Designing a nanobody against a thioesterase superfamily protein

The target is a protein of the thioesterase superfamily, possibly a single domain of it. The site of interest lies mostly on beta strands, with a few loop residues, and mixes hydrophobic, polar and positively charged side chains.

Target sequence: MARPQLQPREDREVFVVPLDVRPEHIDENNHVNNVVYVGWLQDVGTAHWNARFDDETRARWSWIALRHEIDYLRAIEPGATGVVARTWVGDPQGPRFNRYVRIEDAEGRLCAQGLSEWCLVDAQTLRPARIPAEMLGPFTA

The binder is a nanobody, which starts as: QLQLVESGGGLVQAGGSMRLSCAASRNVRLFIMGWHRQAPGKQRELVAKILVGLKDYADSVKGRFTISRDNTKNTVYLQMNSLKVEDTAVYYCAAYDLLDGEEYWGQGTQVTVSS

Predicted complex (target, then binder):
């Protein structure tokens, strides 16, 4: 059952990442393999985190993926160019932080969309940690 | 529901080695897995814990004990080397579920280190 299309929040930064469609991504049905989309959801979140936080912060904190939900709406063909991901975050809830992703073709058509639930863990104590209020700032518009 | 069953405990001479195993009844990839111990008359204390590839150890066991996991067998191990009499305790496997915050404990296995 298809969900409503995800739309960016006005109070959140929309981070854009070009996606490289490679031959090893293509499955036996001649389209991008559904498992590749999971990898893209993770890569885009990592790129956004790395772009907005310094080495000290990234060394202190670890993100553990708890869940991915993905709607596959339009197949991506071999050799496709101009494929992009657009990503933004929701509201922190204790140690949990949802991330949303739209994957669009060169014409801006929605090919897939995803929701990932992430858990913040202090890398030294290995305990889930409440997301610090200051961590939200770099993700806001 | 998660069941944890420890094994591998017993009697060992000081300086010896022993490996404890904790078998989980289902996949524990998103769990903080750990070993705790309780010596007679003492409070239960953390020995080691593991989350994915991240490991943490109590100071008293660093360099002597190693925690590891085999996700294909849903099993967590504690390799104990250079054992000392003060390592004598009941060792408990514990799991903390990152998804719902629930905590699970095994029944414990006795480790006795003789001089």
């Amino acid at each position: 059952m298809a969900r409503p299309q995800l739309q960016p929040r006005e109070d959140r930064e929309v981070f854009v990442v070009p996606l490289d469609v490679r031959p090893e991504h293509i499955d036996e049905n001649n389209h991008v393999n559904n498992v590749v989309y999971v990898g893209w959801l993770q890569d885009v979140g990592t790129a956004h985190w790395n772009a907005r936080f310094d080495d000290e912060t990234r060394a202190r904190w670890s993100w553990i993926a708890l869940r991915h939900e993905i709607d596959y709406l339009r197949a991506i063909e071999p050799g496709a160019t101009g494929v992009v991901a657009r990503t933004w975050v929701g509201d922190p809830q204790g140690p949990r932080f949802n991330r949303y992703v739209r994957i669009e073709d060169a014409e801006g058509r929605l090919c897939a969309q995803g929701l990932s639930e992430w858990c913040l863990v202090d890398a030294q104590t290995l305990r889930p940690a409440r997301i610090p209020a200051e961590m939200l700032g770099p993700f806001t518009a | 529901q998660l069941q944890l069953v420890e094994s591998g405990g017993g009697l060992v001479q000081a300086g010896g080695s022993m490996r404890l195993s904790c078998a989980a009844s289902r996949n524990v990839r998103l769990f903080i897995m750990g070993w705790h111990r309780q010596a007679p008359g003492k409070q239960r204390e953390l020995v080691a814990k593991i989350l994915v590839g991240l490991k943490d150890y109590a100071d008293s066991v660093k360099g002597r004990f190693t925690i590891s996991r085999d996700n294909t067998k849903n099993t967590v191990y504690l390799q104990m080397n250079s054992l000392k009499v003060e390592d004598t305790a009941v060792y408990y496997c514990a799991a903390y579920d990152l998804l719902d915050g629930e905590e699970y404990w095994g029944q414990g296995t006795q480790v006795t280190v003789s001089s």

Residues are numbered sequentially along each chain, without an antibody numbering scheme. All structures here are predicted, and every effect on binding is computed from them rather than measured. Each mutant is made from the baseline, meaning the best design so far, and compared with it. The first baseline is the starting nanobody, which has no reliable placement on the target.

Problem. What happens when I32Y puts an aromatic ring into CDR1, the binder's first antigen-binding loop?

Solution. Predicted affinity decreases. Tyrosine is larger than isoleucine and adds a hydroxyl, but neither version of the binder is placed with confidence, so no contact explains the result. I32 stays.

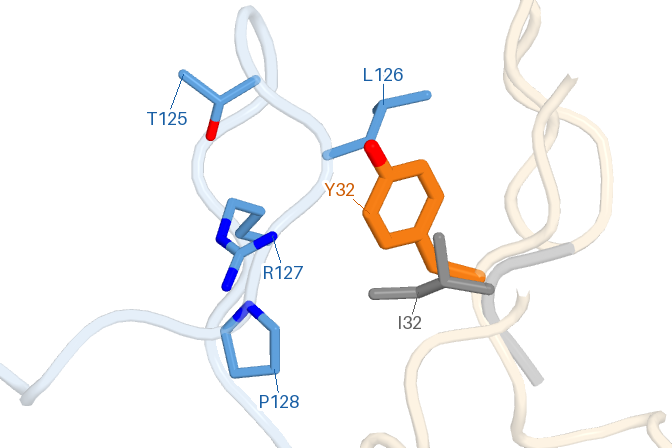
The I32Y swap, with the old side chain in gray, the new one in orange and target residues T125, L126, R127 and P128 in blue. Each close-up shows one of several predicted models, with close polar atoms joined by dashes; the discussion ignores those that don't recur across predictions.

Problem. In the binder's CDR3, L98V shortens a hydrophobic side chain by one carbon. How does this mutant fare?

Solution. The modelled interaction gets weaker. Valine has less reach than leucine and branches closer to the backbone. Either difference could matter, though the pose is too uncertain to tell. The baseline keeps L98.

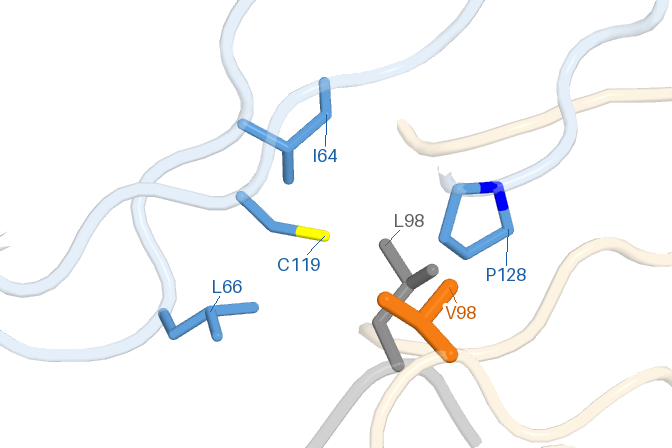
L98V with target residues I64, L66, C119 and P128.

Problem. What does I32W, which brings the largest aromatic side chain to CDR1, do?

Solution. It is disfavored by the calculation and dropped. There are no dependable contacts to compare, but since tyrosine and tryptophan both lose to isoleucine, this position may suit a compact aliphatic group.

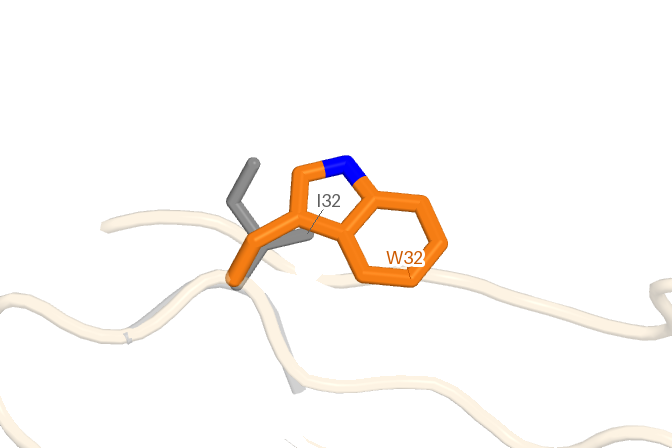
I32W, with the old binder laid onto the new pose and no target residue near enough to draw.

Problem. I50F exchanges a branched side chain in the binder's CDR2 for a flat ring. Which way does the prediction move?

Solution. Predicted affinity falls, so I50 remains. Both residues are hydrophobic, which suggests that size or shape matters here, but the binder's placement is unresolved with either.

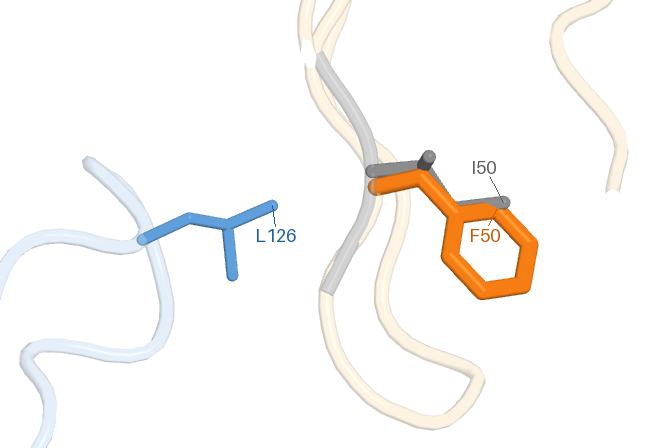
I50F with target residue L126.

Problem. How does the binder respond to L30F, a larger nonpolar residue in CDR1?

Solution. The modelled interaction weakens and the swap is discarded. Phenylalanine offers more surface than leucine, but in a rigid, flat form. Without a trustworthy pose, the loss cannot be traced to a contact.

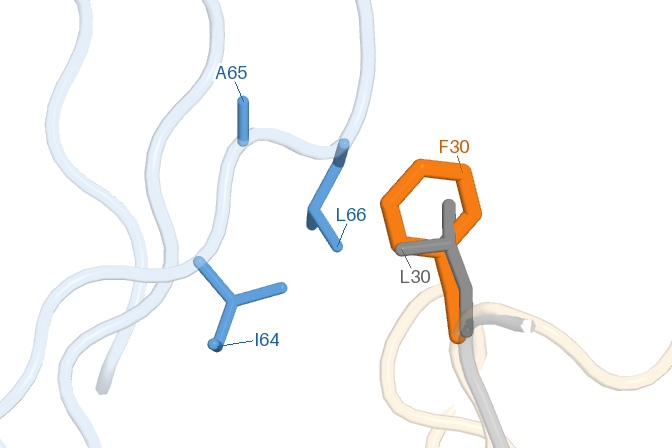
L30F with target residues I64, A65 and L66.

Problem. L54N replaces a CDR2 leucine with a polar amide of similar shape. What follows?

Solution. Predicted affinity decreases, and L54 is retained. Asparagine trades hydrophobic surface for the ability to form hydrogen bonds, but neither complex is certain enough to show what that trade does at the interface.

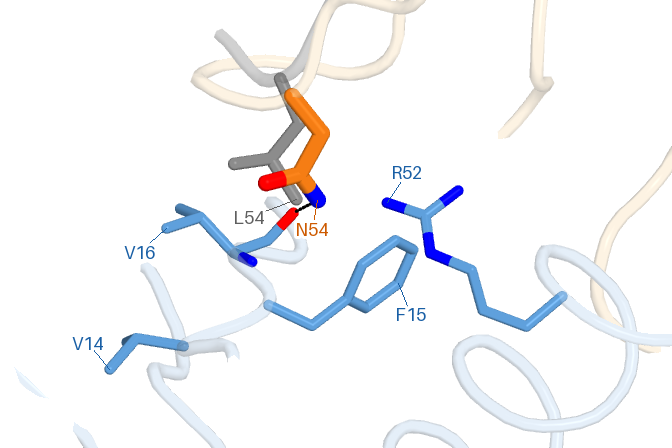
L54N, with the old binder laid onto the new pose and target residues V14, F15, V16 and R52 drawn.

Problem. What is the effect of placing a negative charge in CDR1 with L30E?

Solution. The calculation disfavors it, leaving the baseline as it is. A carboxylate is generally costly to bury without a partner, although the doubtful pose gives no evidence that this is the cause.

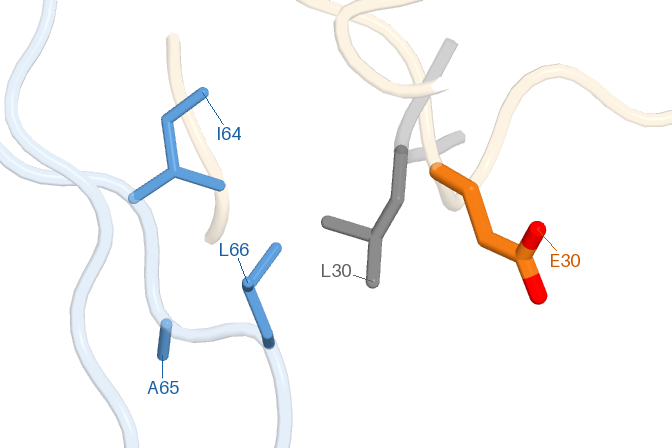
L30E with target residues I64, A65 and L66.

Problem. L54R gives CDR2 a long, positively charged side chain. Does predicted affinity rise or fall?

Solution. Predicted affinity falls, and the swap is set aside. The binder still lacks a settled position. Arginine and asparagine are both much more polar than leucine, so one tentative reading is that leucine's particular nonpolar shape is useful here.

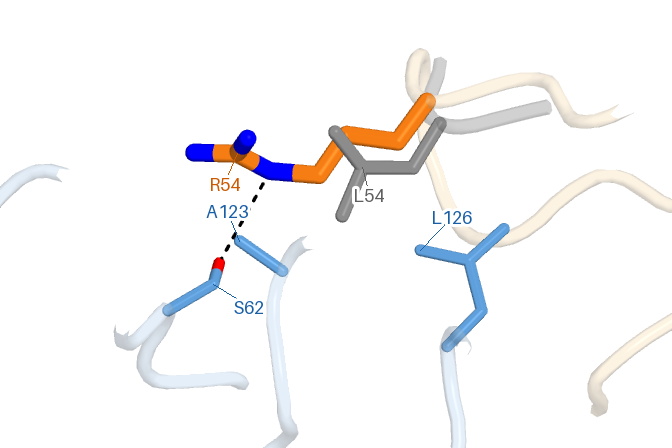
L54R with target residues S62, A123 and L126.

Problem. What about L30H, which puts a small polar ring in CDR1?

Solution. The modelled interaction is weaker than the baseline's, so leucine stays. Histidine can donate and accept hydrogen bonds, but no partner for it can be reliably identified.

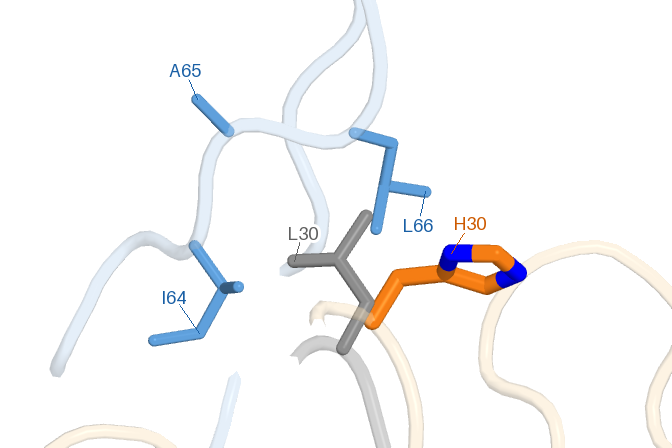
L30H with target residues I64, A65 and L66.

Problem. L30N roughly preserves the size of this CDR1 residue while making it polar. How does it compare?

Solution. Predicted affinity decreases and the mutant is not kept. The contacts remain uncertain, but because asparagine is no larger than leucine, excess bulk alone is unlikely to account for the losses at this position.

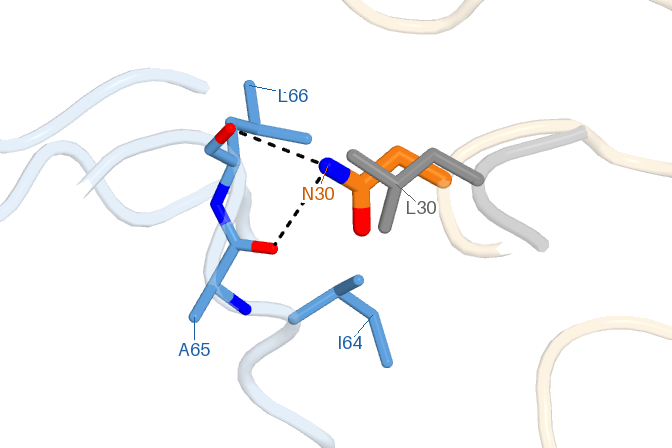
L30N with target residues I64, A65 and L66.

Problem. L30Y combines an aromatic ring with a hydroxyl in CDR1. What is the result?

Solution. This mutant is disfavored by the calculation, and it too has no dependable pose. Leucine stays, having outranked phenylalanine, glutamate, histidine, asparagine and tyrosine. A reasonable inference is that binder position 30 prefers an aliphatic side chain to a ring or a polar group.

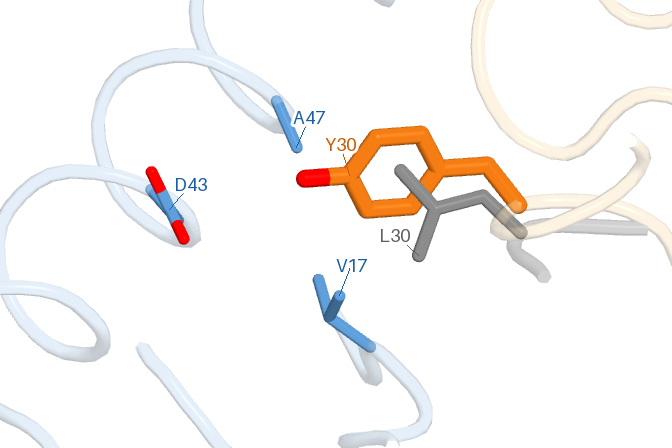
L30Y, with the old binder laid onto the new pose and target residues V17, D43 and A47 drawn.

Problem. What happens when I50M puts a flexible, unbranched side chain in CDR2?

Solution. The modelled interaction gets weaker, and I50 is kept. No reliable contact accounts for this. With methionine and phenylalanine both behind, isoleucine's branched shape may help support the binder's own local structure.

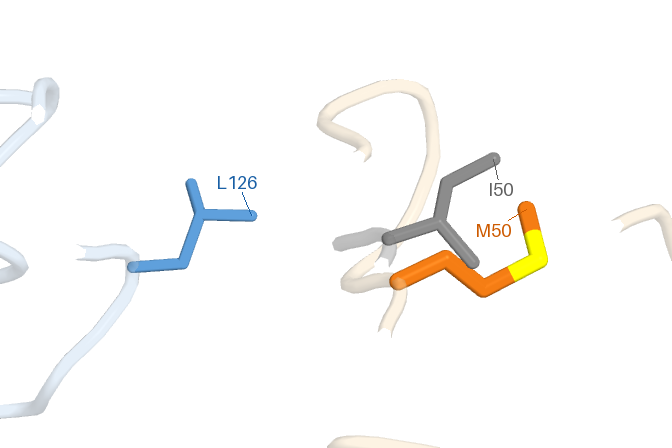
I50M with target residue L126.

Problem. L54I only moves the branch point of a CDR2 side chain. How does the calculation treat it?

Solution. Predicted affinity falls, so the baseline is still the starting nanobody. The placement is again uncertain. Since isoleucine loses along with asparagine and arginine, hydrophobicity alone seems insufficient at position 54, and leucine's shape probably counts too.

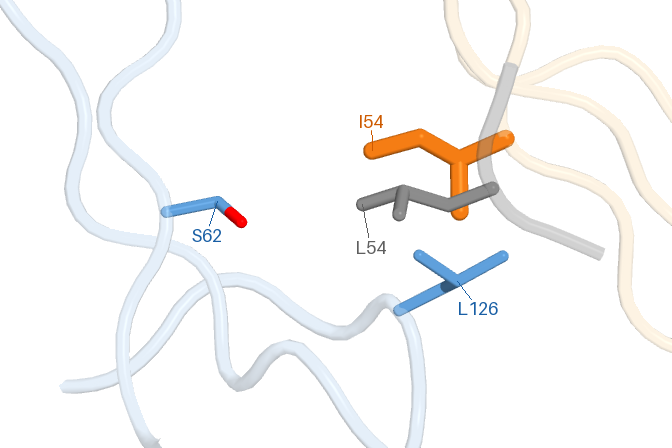
L54I with target residues S62 and L126.

Problem. In CDR3, L99I exchanges leucine for its isomer, while G101E replaces glycine with an acidic residue. What do they do together?

Solution. Predicted affinity increases. Where the baseline has no credible pose, this mutant has identifiable contacts: binder I99 makes a backbone hydrogen bond to target R96, and binder E101 forms a salt bridge with the same arginine. Pairing a carboxylate with that positive charge plausibly helps anchor the loop, but this mutant alone cannot divide the credit between the swaps. Both enter the new baseline.

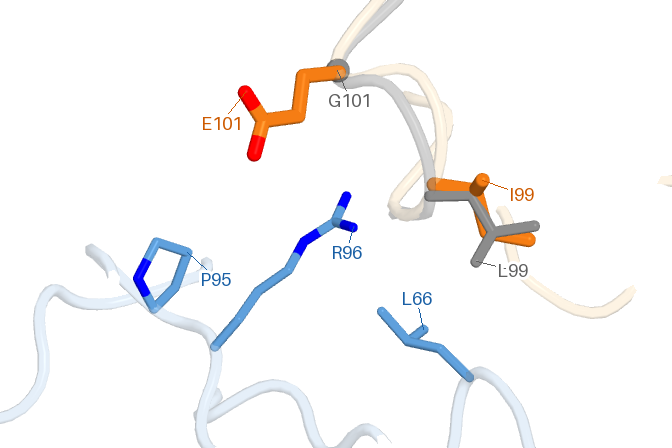
L99I and G101E with target residues L66, P95 and R96.

Problem. D56Y turns a small acidic residue of CDR2 into a large aromatic one. Which way does it go?

Solution. The modelled interaction gets stronger. Both aspartate and tyrosine rest against target L126, so a change of partner is not the explanation. More likely, a broad ring suits the nonpolar leucine better than a carboxylate, which prefers to stay in water. Y56 joins the baseline.

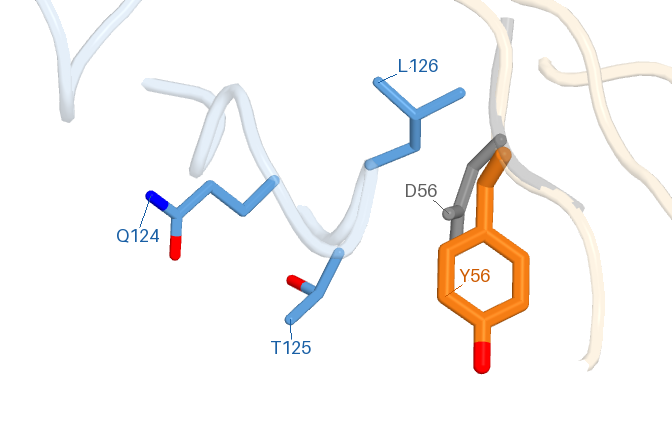
D56Y with target residues Q124, T125 and L126.

Problem. E101G restores the flexible glycine in CDR3 while keeping the binder's I99 and Y56. What is the outcome?

Solution. Predicted affinity decreases. The salt bridge to target R96 disappears, and glycine makes no consistent contact with the target. This mutant isolates position 101 and supports a contribution from the glutamate itself, probably through charge pairing. Whether L99I helps on its own remains unknown. E101 stays in the baseline.

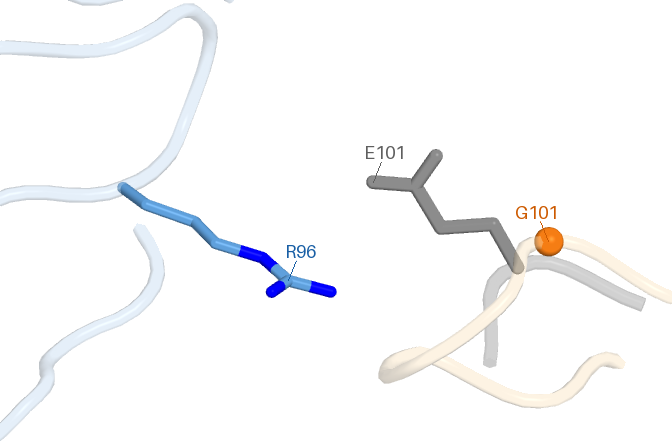
E101G with target residue R96.

Problem. V52Q replaces a short hydrophobic side chain in CDR2 with a longer, polar one. How does it fare?

Solution. It is favored by the calculation. Valine only grazes target I64, whereas glutamine lies firmly against it. The likely reason is reach, since glutamine's methylene groups can meet a hydrophobic neighbor while its amide stays available to water. Q52 is carried forward.

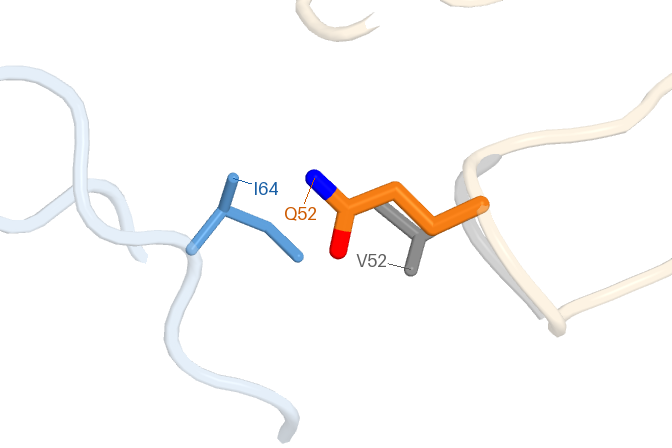
V52Q with target residue I64.

The best design overall carries V52Q, D56Y, L99I and G101E. The calculation favors it over the start by a large margin, and its interface is predicted with moderate confidence.

Final sequence: QLQLVESGGGLVQAGGSMRLSCAASRNVRLFIMGWHRQAPGKQRELVAKILQGLKYYADSVKGRFTISRDNTKNTVYLQMNSLKVEDTAVYYCAAYDLIDEEEYWGQGTQVTVSS

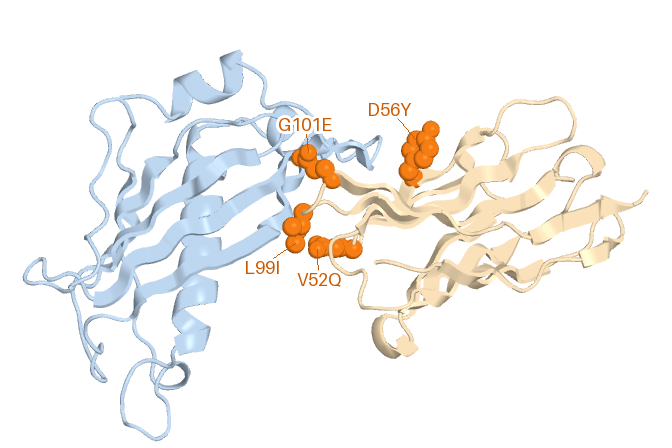
The whole final complex, with the target in pale blue, the binder in pale orange and the side chains that differ from the start as orange spheres.

What does this target want from a binder? The predictions favor a polar anchor at target R96 beside a spread of hydrophobic packing. CDR3 supplies the anchor through an acidic side chain at position 101 and backbone hydrogen bonds from L98 and I99. Those two aliphatic residues also cover target L66, with L98 reaching target I64, while the binder's Y96 sits against target P128.

In CDR2, the predictions favor an aromatic tyrosine at position 56, lying on target T125 and L126, and a side chain at 52 long enough to reach target I64, as glutamine is. Binder L54 also meets target L126, and binder L51 fits against target I64 and V121. Binder K49 touches target L126 and hydrogen bonds to the backbone of target T125 and L126, though it lies near the like charge of target R127. The roles of binder K49, L51 and Y96 rest on the modelled structure alone, since no mutant varies them. In CDR1, the favored residues are aliphatic, with L30 against target L66 and I32 against target P128.

On the binder, the predictions argue against rings or polar groups at 30, large aromatics at 32, phenylalanine or methionine at 50, asparagine, arginine or even isoleucine at 54, valine at 98 and glycine at 101. All but the last of these cautions come from mutants with uncertain poses, so they are less secure than the predicted preference for Q52, Y56 and E101.